Side-chain recognition between a helical minibinder and a DUF4143 protein

The target was a DUF4143 domain-containing protein from Bacillota, and the sequence used may represent a single domain of it.

Target sequence: MMLESVTRFVFGNIGSPLSTKKIADTMTSDGRKIDVKTVEKYLRALMESFIIYQAIRYNVKGKQYLKTLEKYYVVDIGMRYMLLGSRSTDVGHILENVVYLELLRRGYEVYVGKIDDLEVDFVTMEPKKTVYYQVAASVRDETTLKRELAPLQKITDHYPKLILTLDEDPEADYDGIRRINVLDWLVGINE

The site was largely helical. It offered a nonpolar surface (I77, V91, I94, L95, V98, L101, L183, L186 and V187), the charged residues E102, R105, R106 and D184, and loops carrying A137, S138, R140, L166, D167 and E168. The binder was a 64-residue miniprotein, so any residue numbered above 64 here belongs to the target.

Starting binder: MARRRRRDDDDDDDDDDDRRERRRIRRRAERYVEENGSDGDNGEEAKLQAALFMEFQLARLRWR

In silico complex, binder last:
Amino acid sequence: MMLESVTRFVFGNIGSPLSTKKIADTMTSDGRKIDVKTVEKYLRALMESFIIYQAIRYNVKGKQYLKTLEKYYVVDIGMRYMLLGSRSTDVGHILENVVYLELLRRGYEVYVGKIDDLEVDFVTMEPKKTVYYQVAASVRDETTLKRELAPLQKITDHYPKLILTLDEDPEADYDGIRRINVLDWLVGINE
Amino acid sequence: MARRRRRDDDDDDDDDDDRRERRRIRRRAERYVEENGSDGDNGEEAKLQAALFMEFQLARLRWR
């Protein structure tokens, strides 16, 4: 019962920053009293059972890993659908989960990036190579494009910087930041 | 689509088969979006479903 409630909460919040305290506080506020230590135990059980993945943060400027405001992704997106129902319409976070799973399958270490007060959806590492990723359903809206570009533009190194979207437009380049169709990226056409 | 590239000096039949299958998966996803994605929000949903289909198929390809 309580494990199912934590699972449902995490599945409903994929791609969002979560802490064990936030989970415990929100569930307690909803009338399901649970403490932080129990949430920690349940999250560990879910990870050890391969139901969810945890992505920790990487401070790009400090080059250090942070164990705060982690994100969670589901191993089986179909299971999320079954648990939460068909009216789950969070296209952006579901797409993030698809990209996360593919990055893991490619053998990368995958982190949530932090650059100053901004967030980079994914930072990957393979021994000597870093890549930065932003994921959005669309960036055809100029305000959305500027928001997706902003964290990548703050990164001063020369590692590849990508924006992955469902947009069917041809590949675009914003001063070295590449916007690529995510379906093409998934099959390795525009790696 | 013409076969193009080799990854190494050995027999490349497996690599060619993988590339051919990946292109087939992409074309099926493209066709799905064309057939189901004519309406605004439905277009975005159709593209998401294509991404989910592709993720599933690519995972199976790599684990076969």

In this design, R22 and R26 of the first helix lay against the target around V187, with R26 forming a salt bridge to D184. The second helix contributed E44, K47, L48, L52, M54, E55 and L58. Every structure and every binding outcome described here was predicted by computation, not measured. Each mutant was made from, and compared with, the best design up to that point, called the parent.

Mutant 1. With R62->W and W63->M, at the end of the second helix, the binder outperformed the starting design in silico. R62 and W63 had each only grazed the target's R105. The new W62 rested against that arginine, while M63 made no lasting contact. An indole ring is a more natural neighbour for arginine than a second positive charge, which may explain the gain, although the edits were not tested separately. Both were carried forward.

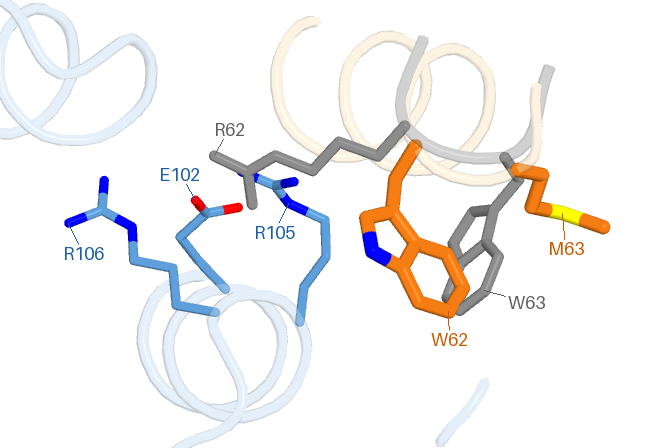
R62->W and W63->M near the target's E102, R105 and R106, with old side chains in gray, new ones in orange and target residues in blue. These views use one predicted model apiece and draw its polar contacts as dashes; the description keeps to bonds found in a majority of the models.

Mutant 2. The pair L48->Y and W62->Q was predicted to bind far worse, and no reliable complex emerged. In the parent, L48 of the second helix sat against the target's V91, I94 and L95, and W62 against R105. The edits brought a hydroxyl to a nonpolar patch and took the aromatic ring away from the arginine. Either could have been costly, and neither was kept.

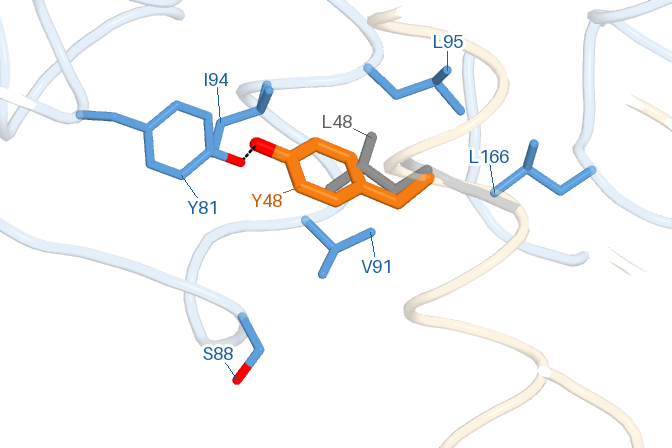
L48->Y beside the target's Y81, S88, V91, I94, L95 and L166.

Mutant 3. The single edit L48->F outperformed the parent in silico. Phenylalanine retained the contacts with the target's V91 and I94, though not with L95. The interface also shifted elsewhere: the binder's R22 gained a salt bridge to E102, while E44 left V91 and A137, and L52 left I77. A broad, wholly nonpolar ring probably suited the aliphatic patch, although the gain could also have come from the adjusted seating of the binder. This mutant became the parent.

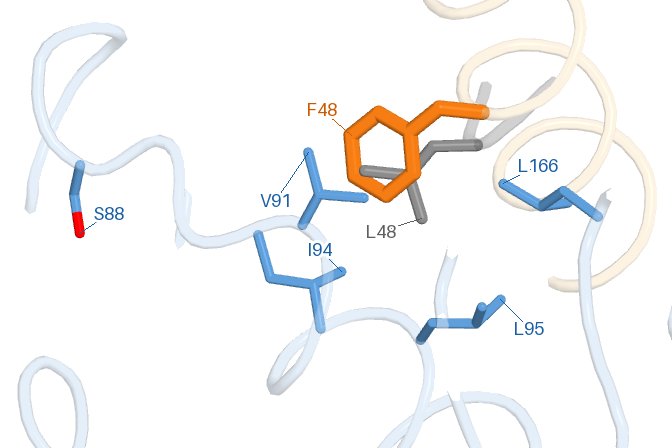
L48->F among the target's S88, V91, I94, L95 and L166.

Mutant 4. F48->Y was predicted to bind far worse. Tyrosine touched the same target residues, V91 and I94, so the contacts alone did not account for the drop. Its only chemical difference is a hydroxyl, which is costly to shield from water without a hydrogen-bond partner. That cost was a plausible cause, and may also have contributed in mutant 2. F48 was retained.

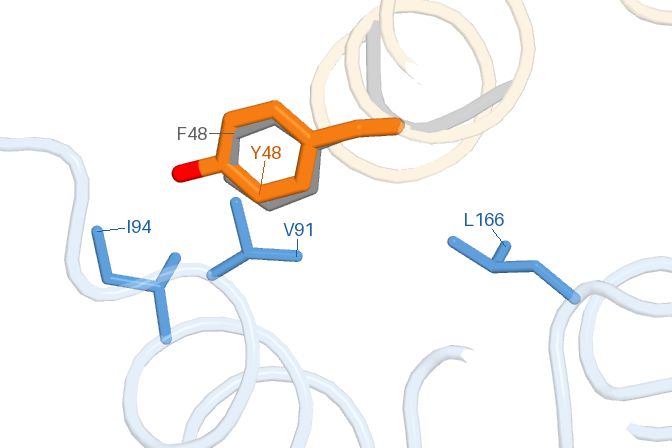
F48->Y next to the target's V91, I94 and L166.

Mutant 5. After E30->K, in the first helix, the design underperformed by a wide margin in silico. Neither the glutamate nor the lysine made a persistent contact with the target, leaving the result unexplained at the interface. One possibility was that another positive charge disturbed a helix already rich in arginine. The edit was discarded.

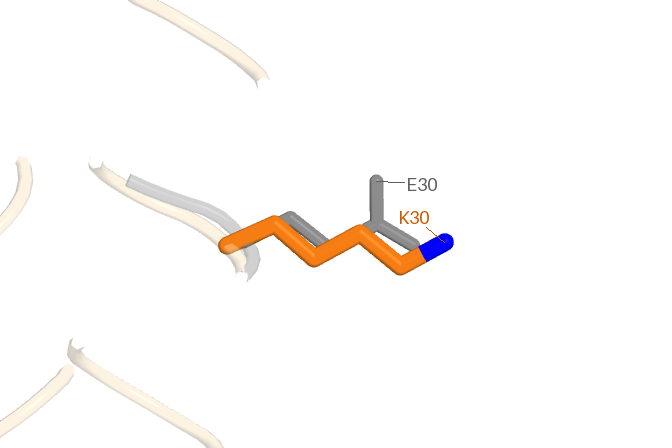
E30->K, with no target residue near enough to be drawn.

Mutant 6. Combining R26->H with E44->Y gave a design predicted to bind worse. Histidine stayed against the target's L183, D184 and V187, but a hydrogen bond to D184 replaced the salt bridge. Y44, where glutamate had no longer engaged the target, formed hydrogen bonds with S138, R140 and D167 and lay along S138, L166 and D167. Elsewhere, the binder's A50 reached L183, R22 lost its contact with V187, and E30 came close to the like-charged D184. The weakened charge pairing around D184 may have outweighed the new loop contacts. The parent was unchanged.

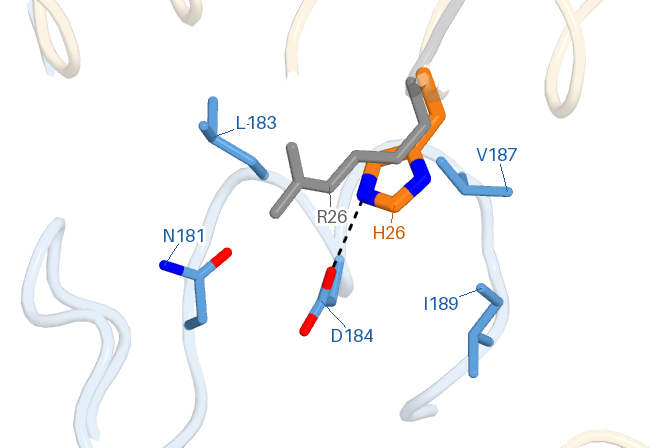
R26->H facing the target's N181, L183, D184, V187 and I189.

Mutant 7. R22->W heavily underperformed in silico and could not be placed on the target with confidence. From the first helix, the parent's R22 had formed a salt bridge with E102, donated a hydrogen bond to the backbone of L186 and leaned on V187. Tryptophan offers nonpolar surface but lacks the charge and flexible reach of arginine, so it probably could not serve those partners together. R22 stayed.

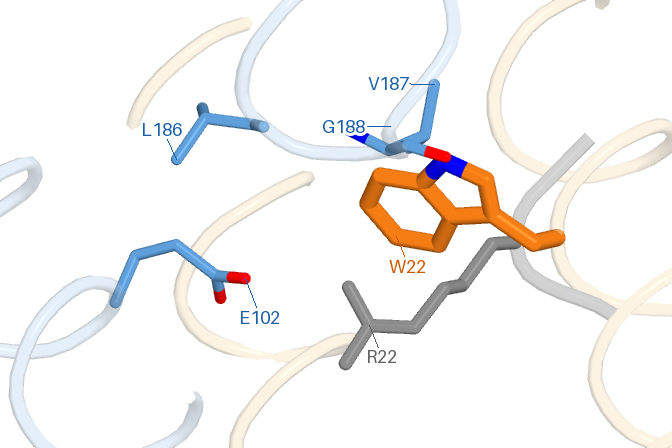
R22->W, laid onto the earlier design's pose, with the target's E102, L186, V187 and G188.

Mutant 8. Far worse binding was predicted for E55->H with L58->H, and the bound arrangement became uncertain. These positions lie a turn apart on the second helix. E55 had touched the target's V98 and L101 and paired with R105, while L58 had rested on L186. Two fairly polar, rigid rings may have fitted poorly on this mostly aliphatic surface, but their effects could not be separated. Both edits were dropped.

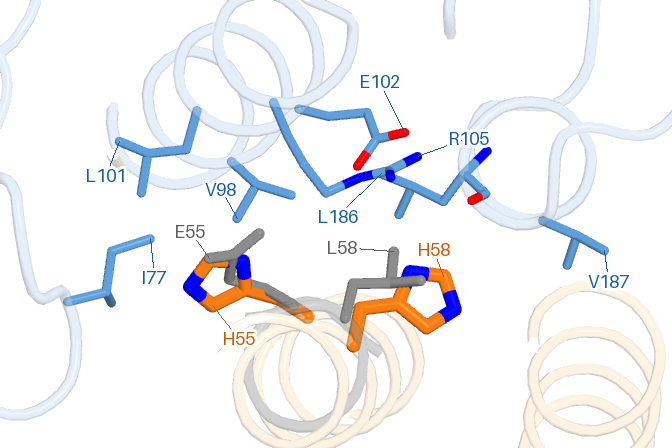
E55->H and L58->H with the target's I77, V98, L101, E102, R105, L186 and V187.

Mutant 9. The mutant carrying R22->M and E55->D also fell far below the parent in silico, with no dependable binding geometry. Methionine could reproduce neither the salt bridge from R22 to the target's E102 nor its hydrogen bond to the L186 backbone. Aspartate kept the charge of E55 but would hold it closer to the helix, perhaps awkwardly near V98 and L101. Mutant 7 made the loss of R22 a reasonable suspect, without clearing D55. Neither edit was adopted.

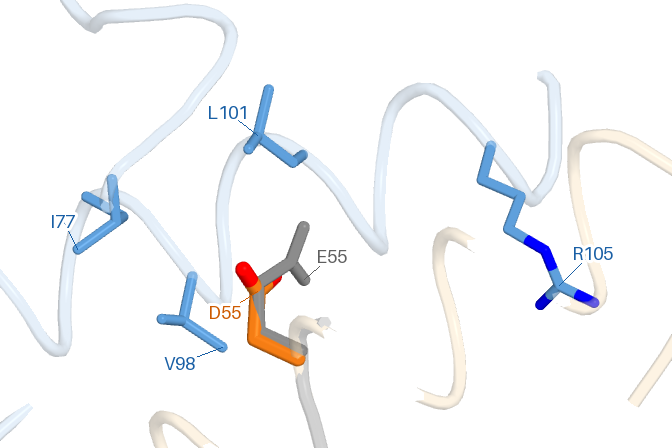
E55->D beside the target's I77, V98, L101 and R105.

Mutant 10. F48->V together with L58->E was predicted to bind much worse, and yielded no trustworthy complex. Valine presumably covered less of the target's V91 and I94 than phenylalanine had, and its branched shape is less favorable in a helix. Glutamate put a charge where leucine had met L186. Two nonpolar contacts were thus altered at once, and the parent was retained.

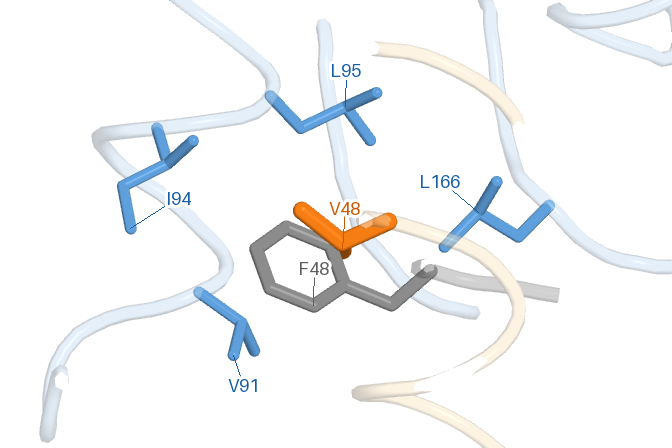
F48->V near the target's V91, I94, L95 and L166.

Mutant 11. On its own, R26->A greatly underperformed in silico, leaving the binder without a well-defined position. The arginine had stretched over the target's L183 and V187 and formed a salt bridge with D184. Alanine has neither the length nor the charge to do so. The result suggested that R26 was an anchor, and it was kept.

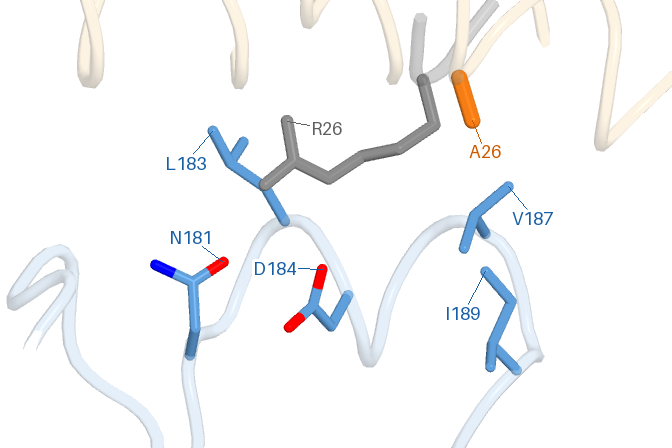
R26->A opposite the target's N181, L183, D184, V187 and I189.

Mutant 12. With E55->W and L58->W, predicted binding was far worse, and again no convincing complex formed. The parent's side chains had lain against the target's V98, L101, R105 and L186. Although much of that surface is nonpolar, two indoles on adjacent turns may have been too bulky to let the helix sit closely. The pair was rejected.

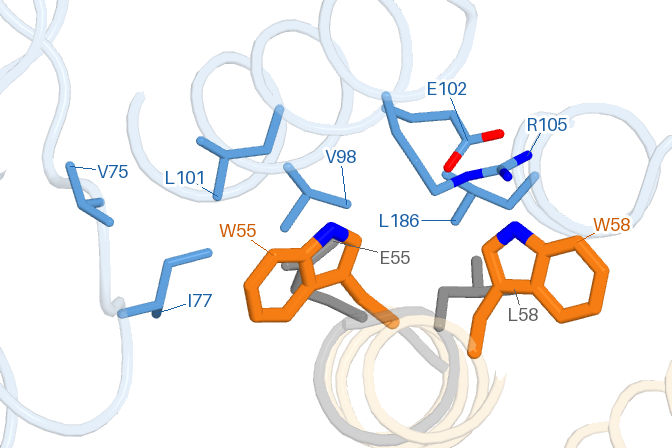
E55->W and L58->W with the target's V75, I77, V98, L101, E102, R105 and L186.

Mutant 13. The combination of E44->Y and F56->R outperformed the parent in silico. Where E44 had made no stable contact, tyrosine lay against the target's S138, L166 and D167 and formed hydrogen bonds with S138 and D167. Unlike the patch at position 48, these loops offered partners for a hydroxyl as well as surface for a ring. Position 56, also in the second helix, did not engage the target as either residue. Y44 was the more evident explanation, which would implicate R26->H in mutant 6, but an indirect benefit from R56 could not be excluded. Both edits passed into the new parent.

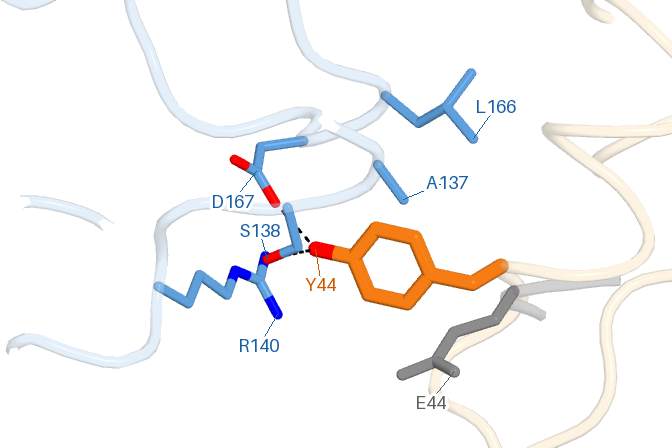
E44->Y at the target's A137, S138, R140, L166 and D167.

Mutant 14. E55->S was predicted to bind about as well as the parent. Serine still touched the target's V98 but gave up the L101 contact and the salt bridge to R105. Those interactions therefore appeared dispensable in this background, perhaps because a salt bridge open to water yields little net benefit. By inference, mutants 8, 9 and 12 had suffered from the residues introduced at 55 or from the accompanying edits, more than from losing glutamate. The parent kept E55.

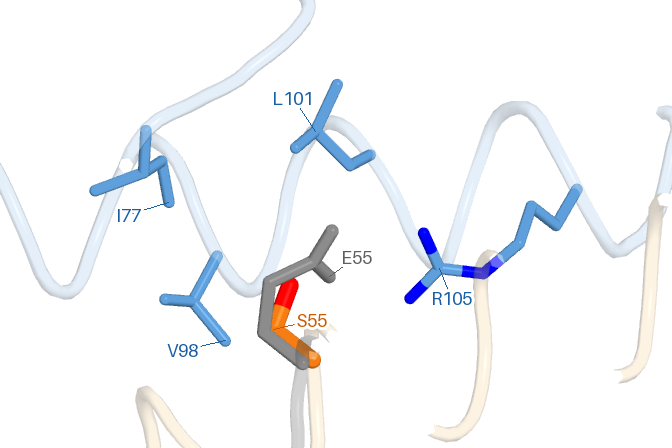
E55->S beside the target's I77, V98, L101 and R105.

Mutant 15. M1->F with L58->V underperformed severely in silico. Residue 1, in the binder's terminal loop, had no sustained target contact before or after. Whereas L58 had been seated on L186, the shorter valine only brushed E102, L186 and V187, and an added contact between the binder's M54 and V187 evidently did not compensate. Lost reach at position 58 seemed the likelier cause, though it was not isolated. Neither edit was kept.

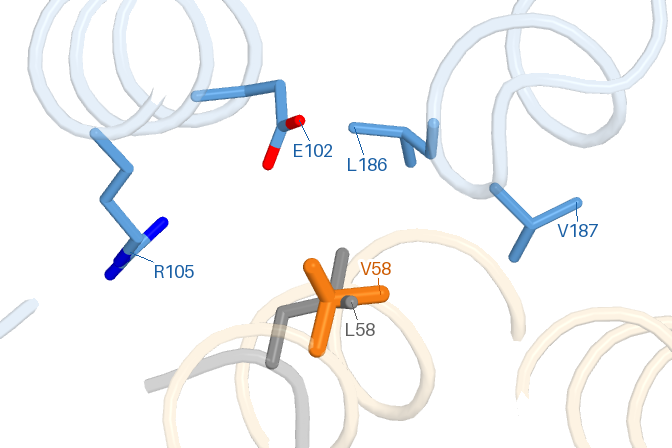
L58->V near the target's E102, R105, L186 and V187.

The best design overall was mutant 13, which carried E44->Y, L48->F, F56->R, R62->W and W63->M. It was predicted to bind far better than the starting design, with a confidently modelled interface.

Final binder: MARRRRRDDDDDDDDDDDRRERRRIRRRAERYVEENGSDGDNGYEAKFQAALFMERQLARLWMR

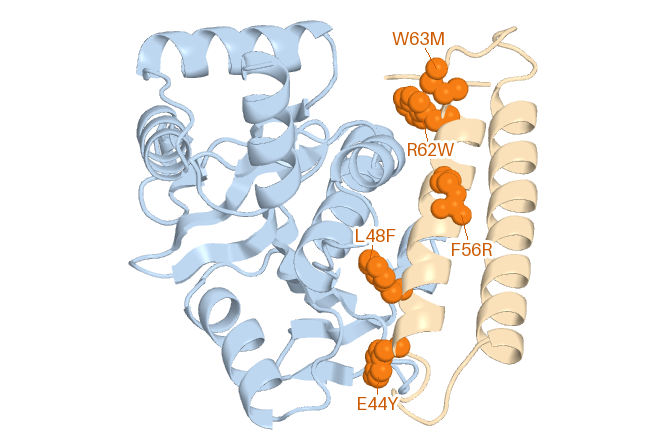
The whole final complex, with the target in pale blue, the binder in pale orange and the side chains that differ from the start as orange spheres.

The predictions favored two arginines on the binder's first helix: R22 for the target's E102 and the L186 backbone, despite the nearby positive R106, and R26 for D184 and its nonpolar neighbours. On the second helix they favored phenylalanine at 48 against V91 and I94. With less certainty, since these positions were never edited alone, they favored leucine at 58 against L186, tyrosine at 44 for S138, L166 and D167, and tryptophan at 62 against R105. K47, against L166 and E168, and M54, against L183 and L186, completed the interface but went untested, while position 55 accepted either glutamate or serine.

The predictions argued against replacing either arginine, adding a hydroxyl at 48, or placing lysine at 30, even though that position lay outside the interface. Every mutant with a shorter, more polar or bulkier residue at 58 also fared poorly. Overall, the models favored nonpolar side chains of matching size on the aliphatic patches, and polar groups where the target supplied a partner for them.